# Designing a minibinder for a DUF4258 protein

The target is a protein containing DUF4258, a domain of unknown function. The site is a surface of beta strands bordered by loops and helical segments, and the binder is an 84-residue helical miniprotein.

Target sequence: MSDLLPFPLSKKKALEIIRELSIGSERVFYSKHARSRMIEREITMPDVMECLRRGQVTDGPYQAPGGDWRFTISWFRAGSPLQIVGAIDVDEDGKYLVIVTTMQRER

Starting binder: SDEDSYNSRYRRRGARRTLDRFDRFFDVLELLFLGDLSSADRRAALRSFDEVASEFPPTEVAFLVFFFLADNRDRLRERARARG

A model of the two together, with the target as the first chain:
């Protein structure tokens, strides 16, 4: 019960969960695509974590057929917005975040 | 494939499954838009796209494609100019 995601997952509740899971790094998992984009754009894991801790949900959450909740969270960094596309999901060990990809446009 | 029998016992592997779904989707987009494909390879890649996209609602497919194109605008421009 306490480890399950509410249905439907509101933007406010999604943000609360994102904040909770971003206290440490052990519940945040990065896709291969996200890691490649981070290297290409010189976005560091601390930059991503700051966005999760301080950003605002600008899109979603939307539930995928697999049950995860896709969102976009944004935070202003280095002169432009950093956008993170992520997903909230749950397994037997609890809630976790998946970082799907990142984008930061040059000014 | 060979991991399917092990994965049936590791339901807590949800993060891996979710990551793989997105990675396969973006791998196919990168191949289609940024790869140097023969006509046969392009047709195979389009079939692969239909398969990976089926795991997403159509509106999510559109979002992810637009996001990919916007995020890769400079690479796509560079390819178009290099073509001559």
């Amino acid at each position: 019960m306490s480890d399950l995601l509410p249905f439907p997952l509101s933007k406010k509740k999604a943000l609360e969960i994102i904040r909770e899971l971003s206290i440490g790094s052990e519940r945040v998992f990065y896709s291969k695509h996200a890691r490649s984009r981070m290297i290409e754009r010189e976005i560091t894991m601390p930059d991503v974590m700051e966005c999760l801790r301080r950003g605002q949900v600008t899109d979603g959450p939307y539930q995928a057929p697999g049950g995860d909740w896709r969102f976009t969270i944004s935070w202003f960094r280095a002169g432009s917005p950093l956008q993170i596309v992520g997903a909230i999901d749950v397994d037997e060990d609890g809630k976790y975040l998946v970082i799907v990809t990142t984008m930061q446009r040059e000014r | 494939s060979d991991e399917d029998s092990y994965n049936s016992r590791y339901r807590r592997r949800g993060a891996r499954r979710t990551l793989d779904r997105f990675d396969r989707f973006f791998d196919v987009l990168e191949l289609l838009f940024l790869g140097d494909l023969s006509s046969a390879d392009r047709r195979a890649a389009l079939r692969s796209f239909d398969e990976v996209a089926s795991e997403f609602p159509p509106t999510e497919v559109a979002f992810l494609v637009f996001f990919f194109l916007a995020d890769n605008r400079d690479r796509l421009r560079e390819r178009a100019r290099a073509r001559g």

In the starting design, the binder's first helix lies along the target's Phe29, Tyr96, Val98 and Val100, while its third helix reaches the target's Arg70, Met103, Arg37 and Arg41. Every structure and outcome here is computed, and none comes from an assay. Each variant is built from the current lead and compared with it, and substitutions are always in the binder.

1. With valine in place of Glu55, predicted binding is about the same. Both side chains, in the second helix, only graze the target's Pro65, so there is little contact to lose. The starting design remains the lead.

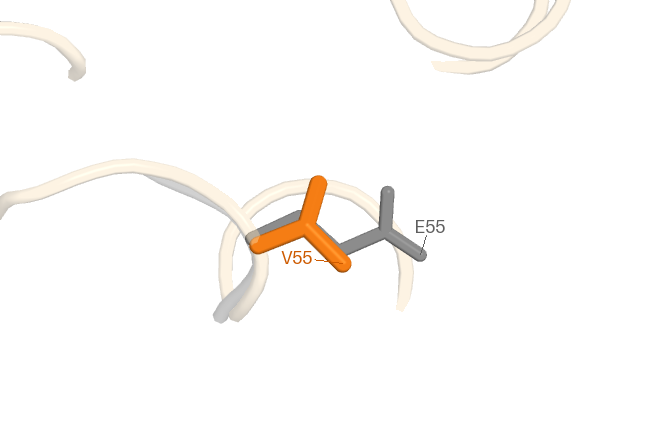
Valine in place of Glu55, with the old side chain gray and the new one orange; target residues, blue in these close-ups, are too distant to appear here. Dashes in these pictures mark polar contacts in a single prediction; the description keeps to bonds found in a majority of the models.

2. Next come arginine in place of Glu60, glycine in place of Ala70 and alanine in place of Asp71: predicted binding worsens sharply. No reliable pose emerges. In the lead, Glu60 forms a salt bridge with the target's Arg70, and Asp71 with its Arg37 and Arg41. Removing both third-helix acids may be the problem, though glycine could also loosen the helix.

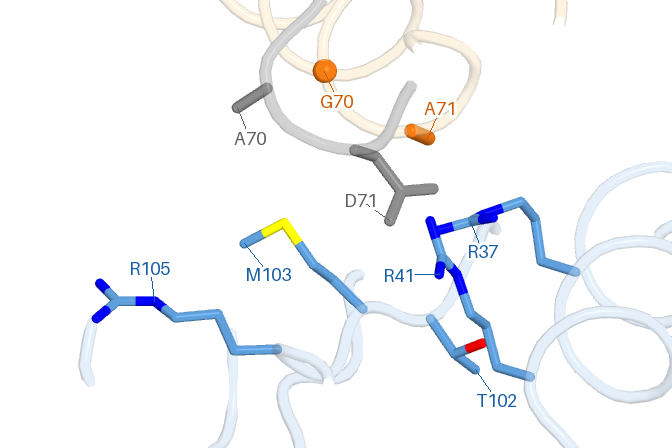
Alanine in place of Asp71 and glycine in place of Ala70, with target residues including Arg37, Arg41 and Met103.

3. Phenylalanine in place of Tyr10 seems to help predicted binding. The loop tyrosine has no consistent contact, and phenylalanine, which lacks its hydroxyl, merely brushes the target's Glu92. That hardly explains the gain, but this variant becomes the current lead.

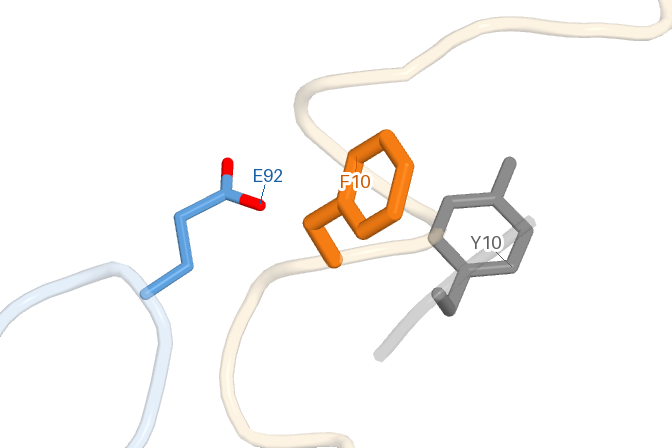
Phenylalanine in place of Tyr10, near the target's Glu92.

4. With phenylalanine in place of Glu55, binding is predicted to be much worse. The glutamate only skims the target's Ala64 and Pro65, yet the variant has no dependable pose. Valine was tolerated here, so losing the charge is an unlikely cause, and the contacts offer no other.

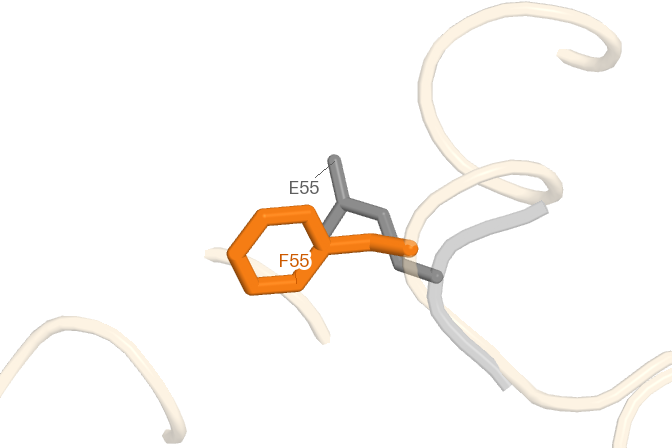
Phenylalanine in place of Glu55, with no target residue near enough to draw.

5. For tyrosine in place of Phe10, lysine in place of Arg12 and threonine in place of Glu30, the prediction is weaker binding. Arg12's packing on the target's Phe29 disappears, as do faint contacts from Phe10 to the target's Glu92 and from Glu30 to its His33. Undoing the helpful substitution at position 10 may account for part of the decline.

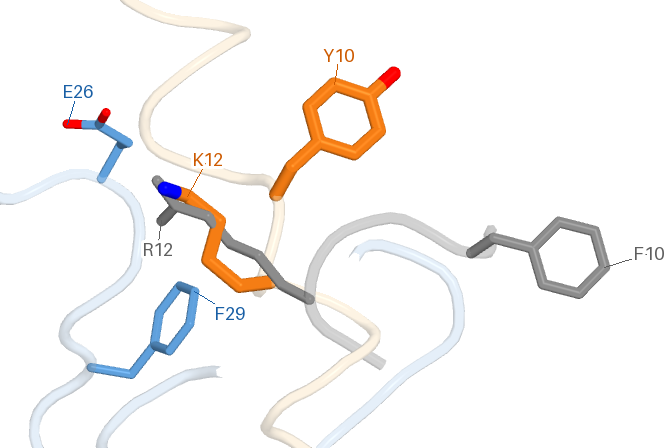
Lysine in place of Arg12 and tyrosine in place of Phe10, by the target's Glu26 and Phe29, with the old binder laid onto the new pose.

6. Tyrosine in place of Arg21 appears to hurt predicted binding badly. The arginine, on the first helix, forms a salt bridge with the target's Asp68. A neutral ring cannot supply that charge pairing, which may be why the variant finds no convincing pose.

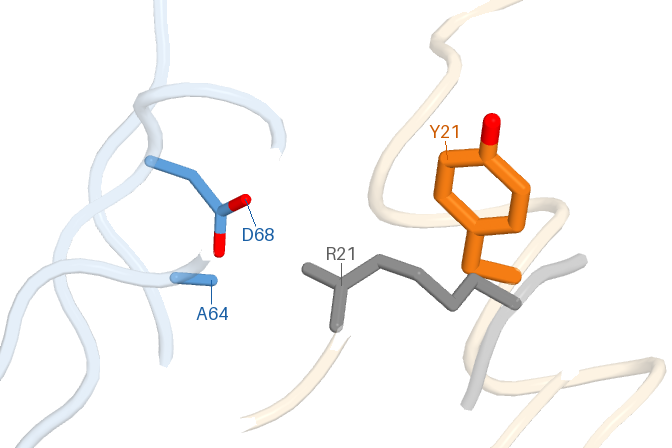
Tyrosine in place of Arg21, with the target's Ala64 and Asp68.

7. With glutamine in place of Glu60, modelled binding is far worse. The glutamate rests against the target's Tyr62 and pairs with its Arg70, while the variant cannot be placed with confidence. Glutamine is nearly the same size and shape but neutral, so this single substitution suggests that the negative charge matters.

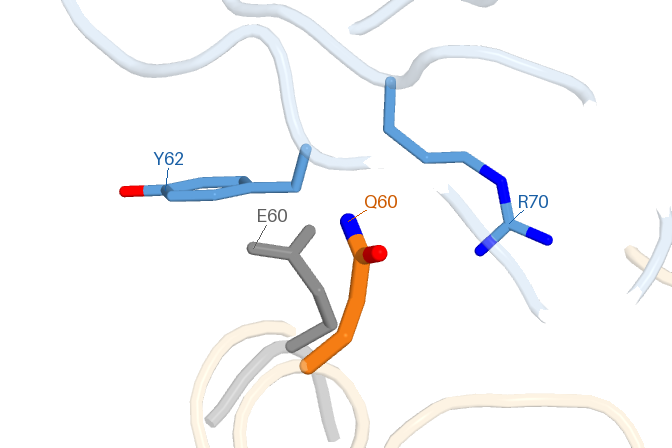
Glutamine in place of Glu60, with the target's Tyr62 and Arg70.

8. This variant has isoleucine in place of Ala15, leucine in place of Asp23 and serine in place of Glu60: predicted binding falls steeply. The pose becomes uncertain. In the lead, Ala15 nestles against the target's Phe29 and Tyr96, and Asp23 hydrogen-bonds to the backbone of its Lys32 and His33, which a leucine side chain cannot do. Losing Glu60's charge could be enough by itself, so the other substitutions cannot be judged.

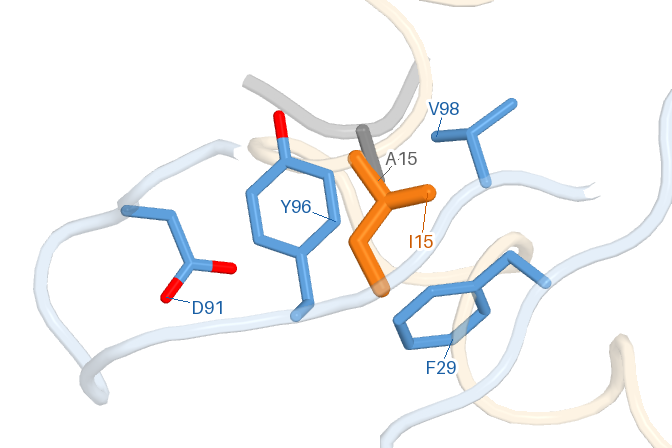
Isoleucine in place of Ala15, among the target's Phe29, Asp91, Tyr96 and Val98, with the variant laid onto the earlier design's pose.

9. Leucine in place of Gly14, glycine in place of Glu60 and lysine in place of Arg73 together seem to hurt predicted binding. Position 14 loses its backbone hydrogen bond to the target's Tyr96, and position 60 its salt bridge to the target's Arg70. The binder's Ala15 also leaves the target's Phe29 and Tyr96. These losses apparently outweigh new packing by the binder's Arg16 and Thr18, and the removal of Arg73's positive charge from beside the target's Arg105.

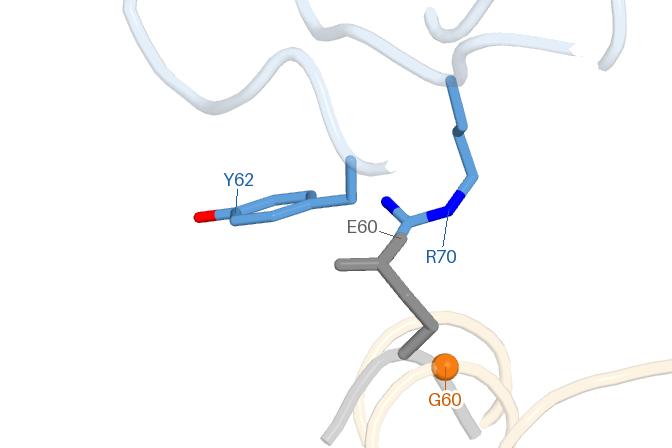
Glycine in place of Glu60, with the target's Tyr62 and Arg70.

10. With methionine in place of Arg11, binding is predicted to be better. The loop arginine hardly reaches the target's Asp93, whereas methionine settles on its Phe29, a natural partner for a flexible, nonpolar side chain. The binder's N-terminal stretch also engages, with Asp2 and Glu3 meeting the target's Arg35 and Tyr6 lying against its Tyr30. Methionine may help hold this loop down, and the variant becomes the current lead.

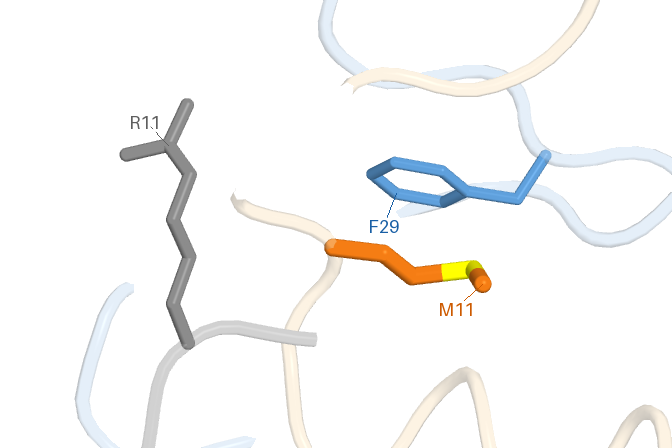
Methionine in place of Arg11, beside the target's Phe29, with the old binder laid onto the new pose.

11. For valine in place of Tyr6, asparagine in place of Thr18 and tyrosine in place of Asp23, the computed result is much weaker binding. No trustworthy pose remains. In the lead, Tyr6 spans the target's Tyr30, Arg35, Met38 and Met45, probably too broad a patch for valine. Thr18 hydrogen-bonds to the target's Asp89, and Asp23 to the backbone of its Lys32 and His33. Disturbing any of these could be responsible.

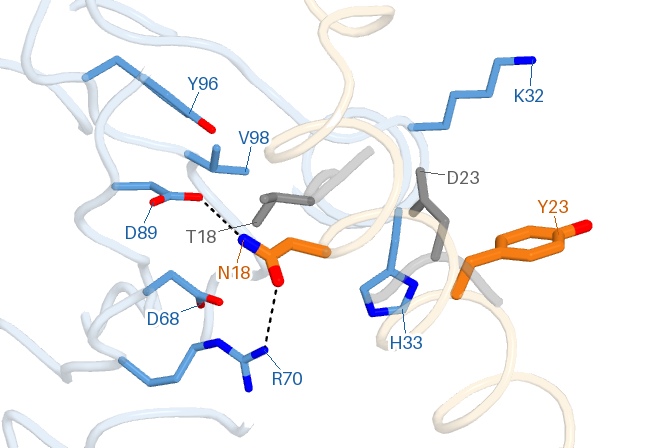
Asparagine in place of Thr18 and tyrosine in place of Asp23, with target residues including Lys32, His33, Asp89 and Val98.

12. Valine in place of Ala15, phenylalanine in place of Glu55 and glutamine in place of Phe67 jointly appear to help predicted binding. The larger valine keeps the target's Phe29 and Tyr96 and adds its Asp91. Phe55 makes a backbone hydrogen bond to the target's Arg70, while Gln67 retains only Met103 from the old ring's target contacts. Elsewhere, the binder's Phe22 gains the target's Ala87 and Val98, and the binder's Arg12 shifts its salt bridge from Asp91 to Asp93. No single substitution can take the credit, and Phe55's poor showing alone in an earlier lead suggests that context matters. All three carry forward in the new lead.

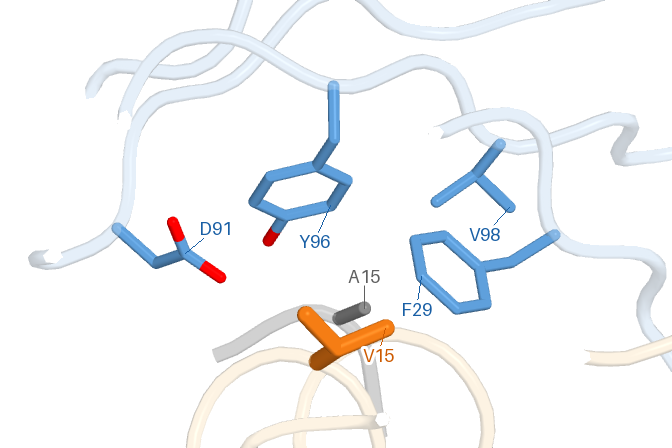
Valine in place of Ala15, with the target's Phe29, Asp91, Tyr96 and Val98.

13. With aspartate in place of Glu3, alanine in place of Ser8 and tryptophan in place of Leu64, predicted binding is worse. Tryptophan, on the third helix, covers the target's Val85, Val100 and Thr101, where leucine had only a glancing contact. However, the shorter aspartate misses the target's Arg35, Ala8 drops serine's faint contacts, and the binder's Gln67 leaves the target's Met103. The added bulk apparently fails to compensate.

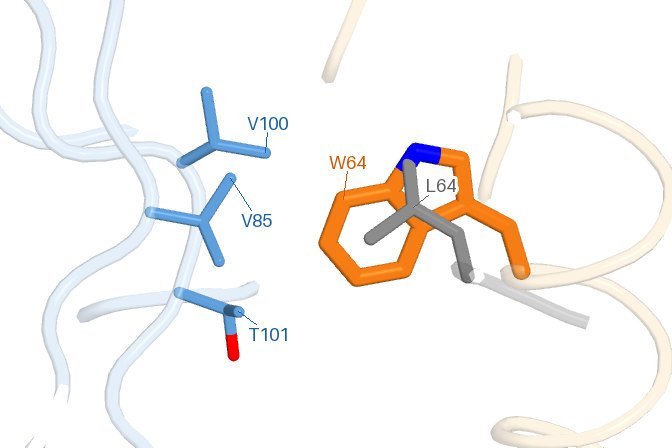
Tryptophan in place of Leu64, with the target's Val85, Val100 and Thr101.

14. For histidine in place of Asp27, the prediction is that binding holds. The first helix loses a salt bridge to the target's Lys32, while the binder's Asp23 picks up contact with the target's Ser31. This charge pair looks dispensable, and the current lead stays.

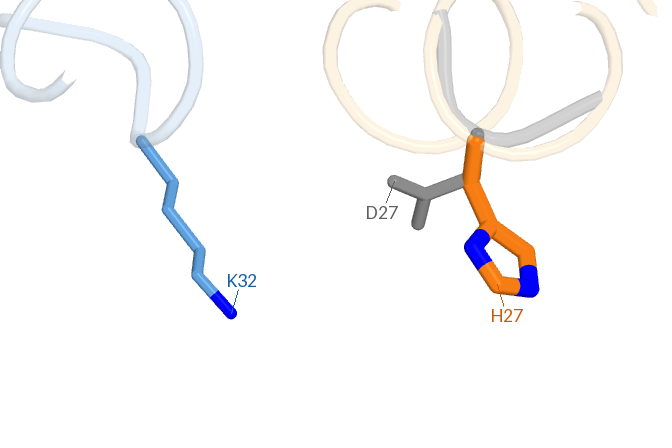
Histidine in place of Asp27, near the target's Lys32.

15. Tyrosine in place of Phe26 seems to do little to predicted binding. The first-helix ring still lies against the target's His33 but no longer against its Val100. The added hydroxyl appears tolerable without offering an advantage, so the lead keeps phenylalanine.

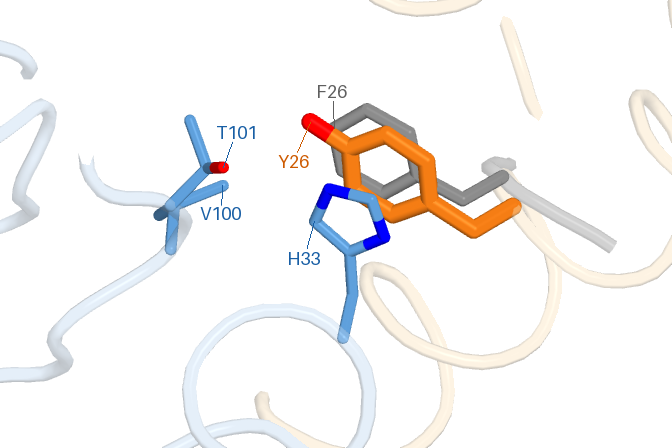
Tyrosine in place of Phe26, with the target's His33, Val100 and Thr101.

16. With proline in place of Glu3, glutamine in place of Arg12 and tryptophan in place of Phe26, modelled binding is much worse. Proline gives up the salt bridge to the target's Arg35, and glutamine reduces the one with its Asp93 to a hydrogen bond. Tryptophan keeps the target's His33 but loses its Val100, as the harmless tyrosine did. The lost charge pairs are therefore plausible causes, though tryptophan's bulk may contribute.

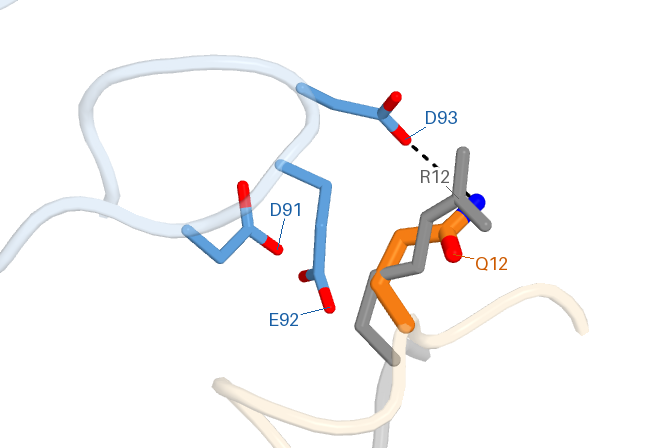
Glutamine in place of Arg12, with the target's Asp91, Glu92 and Asp93.

17. Here the substitutions are alanine in place of Asp23, histidine in place of Phe63 and serine in place of Asp71: predicted binding drops sharply. Position 23 loses its hydrogen bond to the backbone of the target's Lys32, and histidine loses phenylalanine's nonpolar contact with the target's Met103. Serine hydrogen-bonds to the target's Arg37 but cannot replace salt bridges to Arg37 and Arg41. Each loss may share the blame.

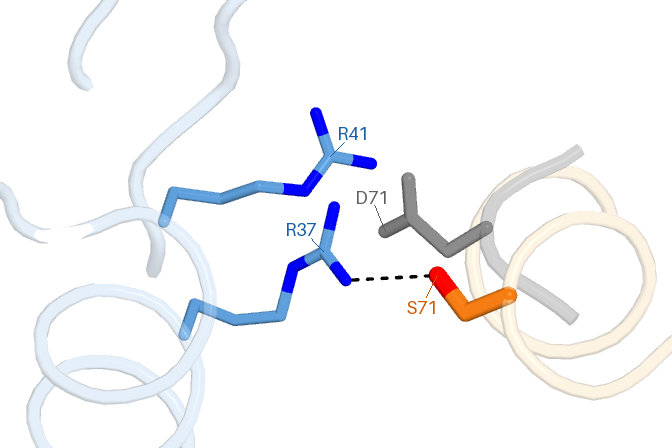
Serine in place of Asp71, with the target's Arg37 and Arg41.

18. Tryptophan in place of Tyr6, tyrosine in place of Met11 and leucine in place of Phe26 together seem to hurt predicted binding greatly. Tryptophan keeps the old target contacts and adds Ile39, and Tyr11 still meets the target's Phe29. Leucine loses the target's Val100, and the binder's Glu3 stops packing on the target's Arg35. These modest shifts do not readily explain so large a decline.

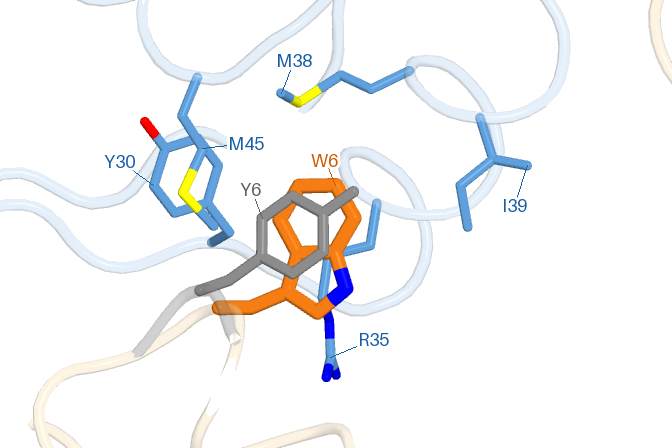
Tryptophan in place of Tyr6, with the target's Tyr30, Arg35, Met38, Ile39 and Met45.

19. With methionine in place of Phe55, predicted binding is essentially unchanged. The hydrogen bond to the target's Arg70 persists, as one made through the backbone can when the side chain changes. The ring seems unnecessary in this setting, but the current lead stays.

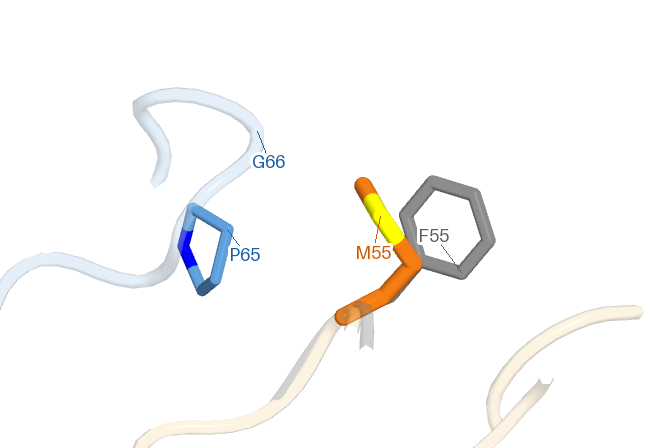
Methionine in place of Phe55, near the target's Pro65 and Gly66.

The best design overall is variant 12, which has a confidently modelled interface and is predicted to bind far better than the start. It carries phenylalanine in place of Tyr10, methionine in place of Arg11, valine in place of Ala15, phenylalanine in place of Glu55 and glutamine in place of Phe67.

Final binder: SDEDSYNSRFMRRGVRRTLDRFDRFFDVLELLFLGDLSSADRRAALRSFDEVASFFPPTEVAFLVFQFLADNRDRLRERARARG

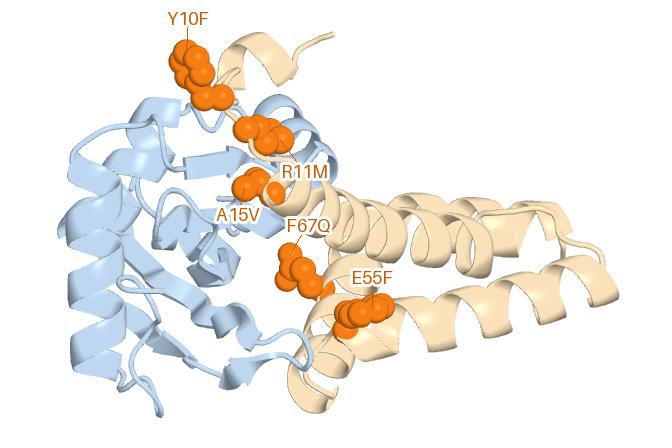
The whole final complex, with the target pale blue, the binder pale orange and side chains that differ from the start as orange spheres.

## What this target wants from a binder

The predictions favor nonpolar side chains along the target's strands. The binder's Met11, Val15 and Leu19 gather around the target's Phe29, its Phe22 covers Ala87, Val98 and Val100, and its Phe63 meets Met103. Binder position 26 accepts phenylalanine or tyrosine against the target's His33, and position 10 prefers phenylalanine to tyrosine. In the best model, the binder's Tyr6 also covers the target's Tyr30, Met38 and Met45.

Around that core, the predictions favor complementary charges, most clearly the binder's Glu60 opposite the target's Arg70. The binder's Arg21 also resists replacement by tyrosine, although its salt bridge is absent from the final model. Other binder residues look worth keeping, on evidence from combined substitutions only: Asp71 for the target's Arg37 and Arg41, Glu3 for its Arg35, Arg12 for its Asp93, and Asp23 for the backbone of its Lys32.

The models argue against neutralizing those charges, or assuming that a larger ring helps because it touches more of the target. Binder positions 27 and 55 offer more freedom, though an effect at 55 seen in one design may not carry over to another.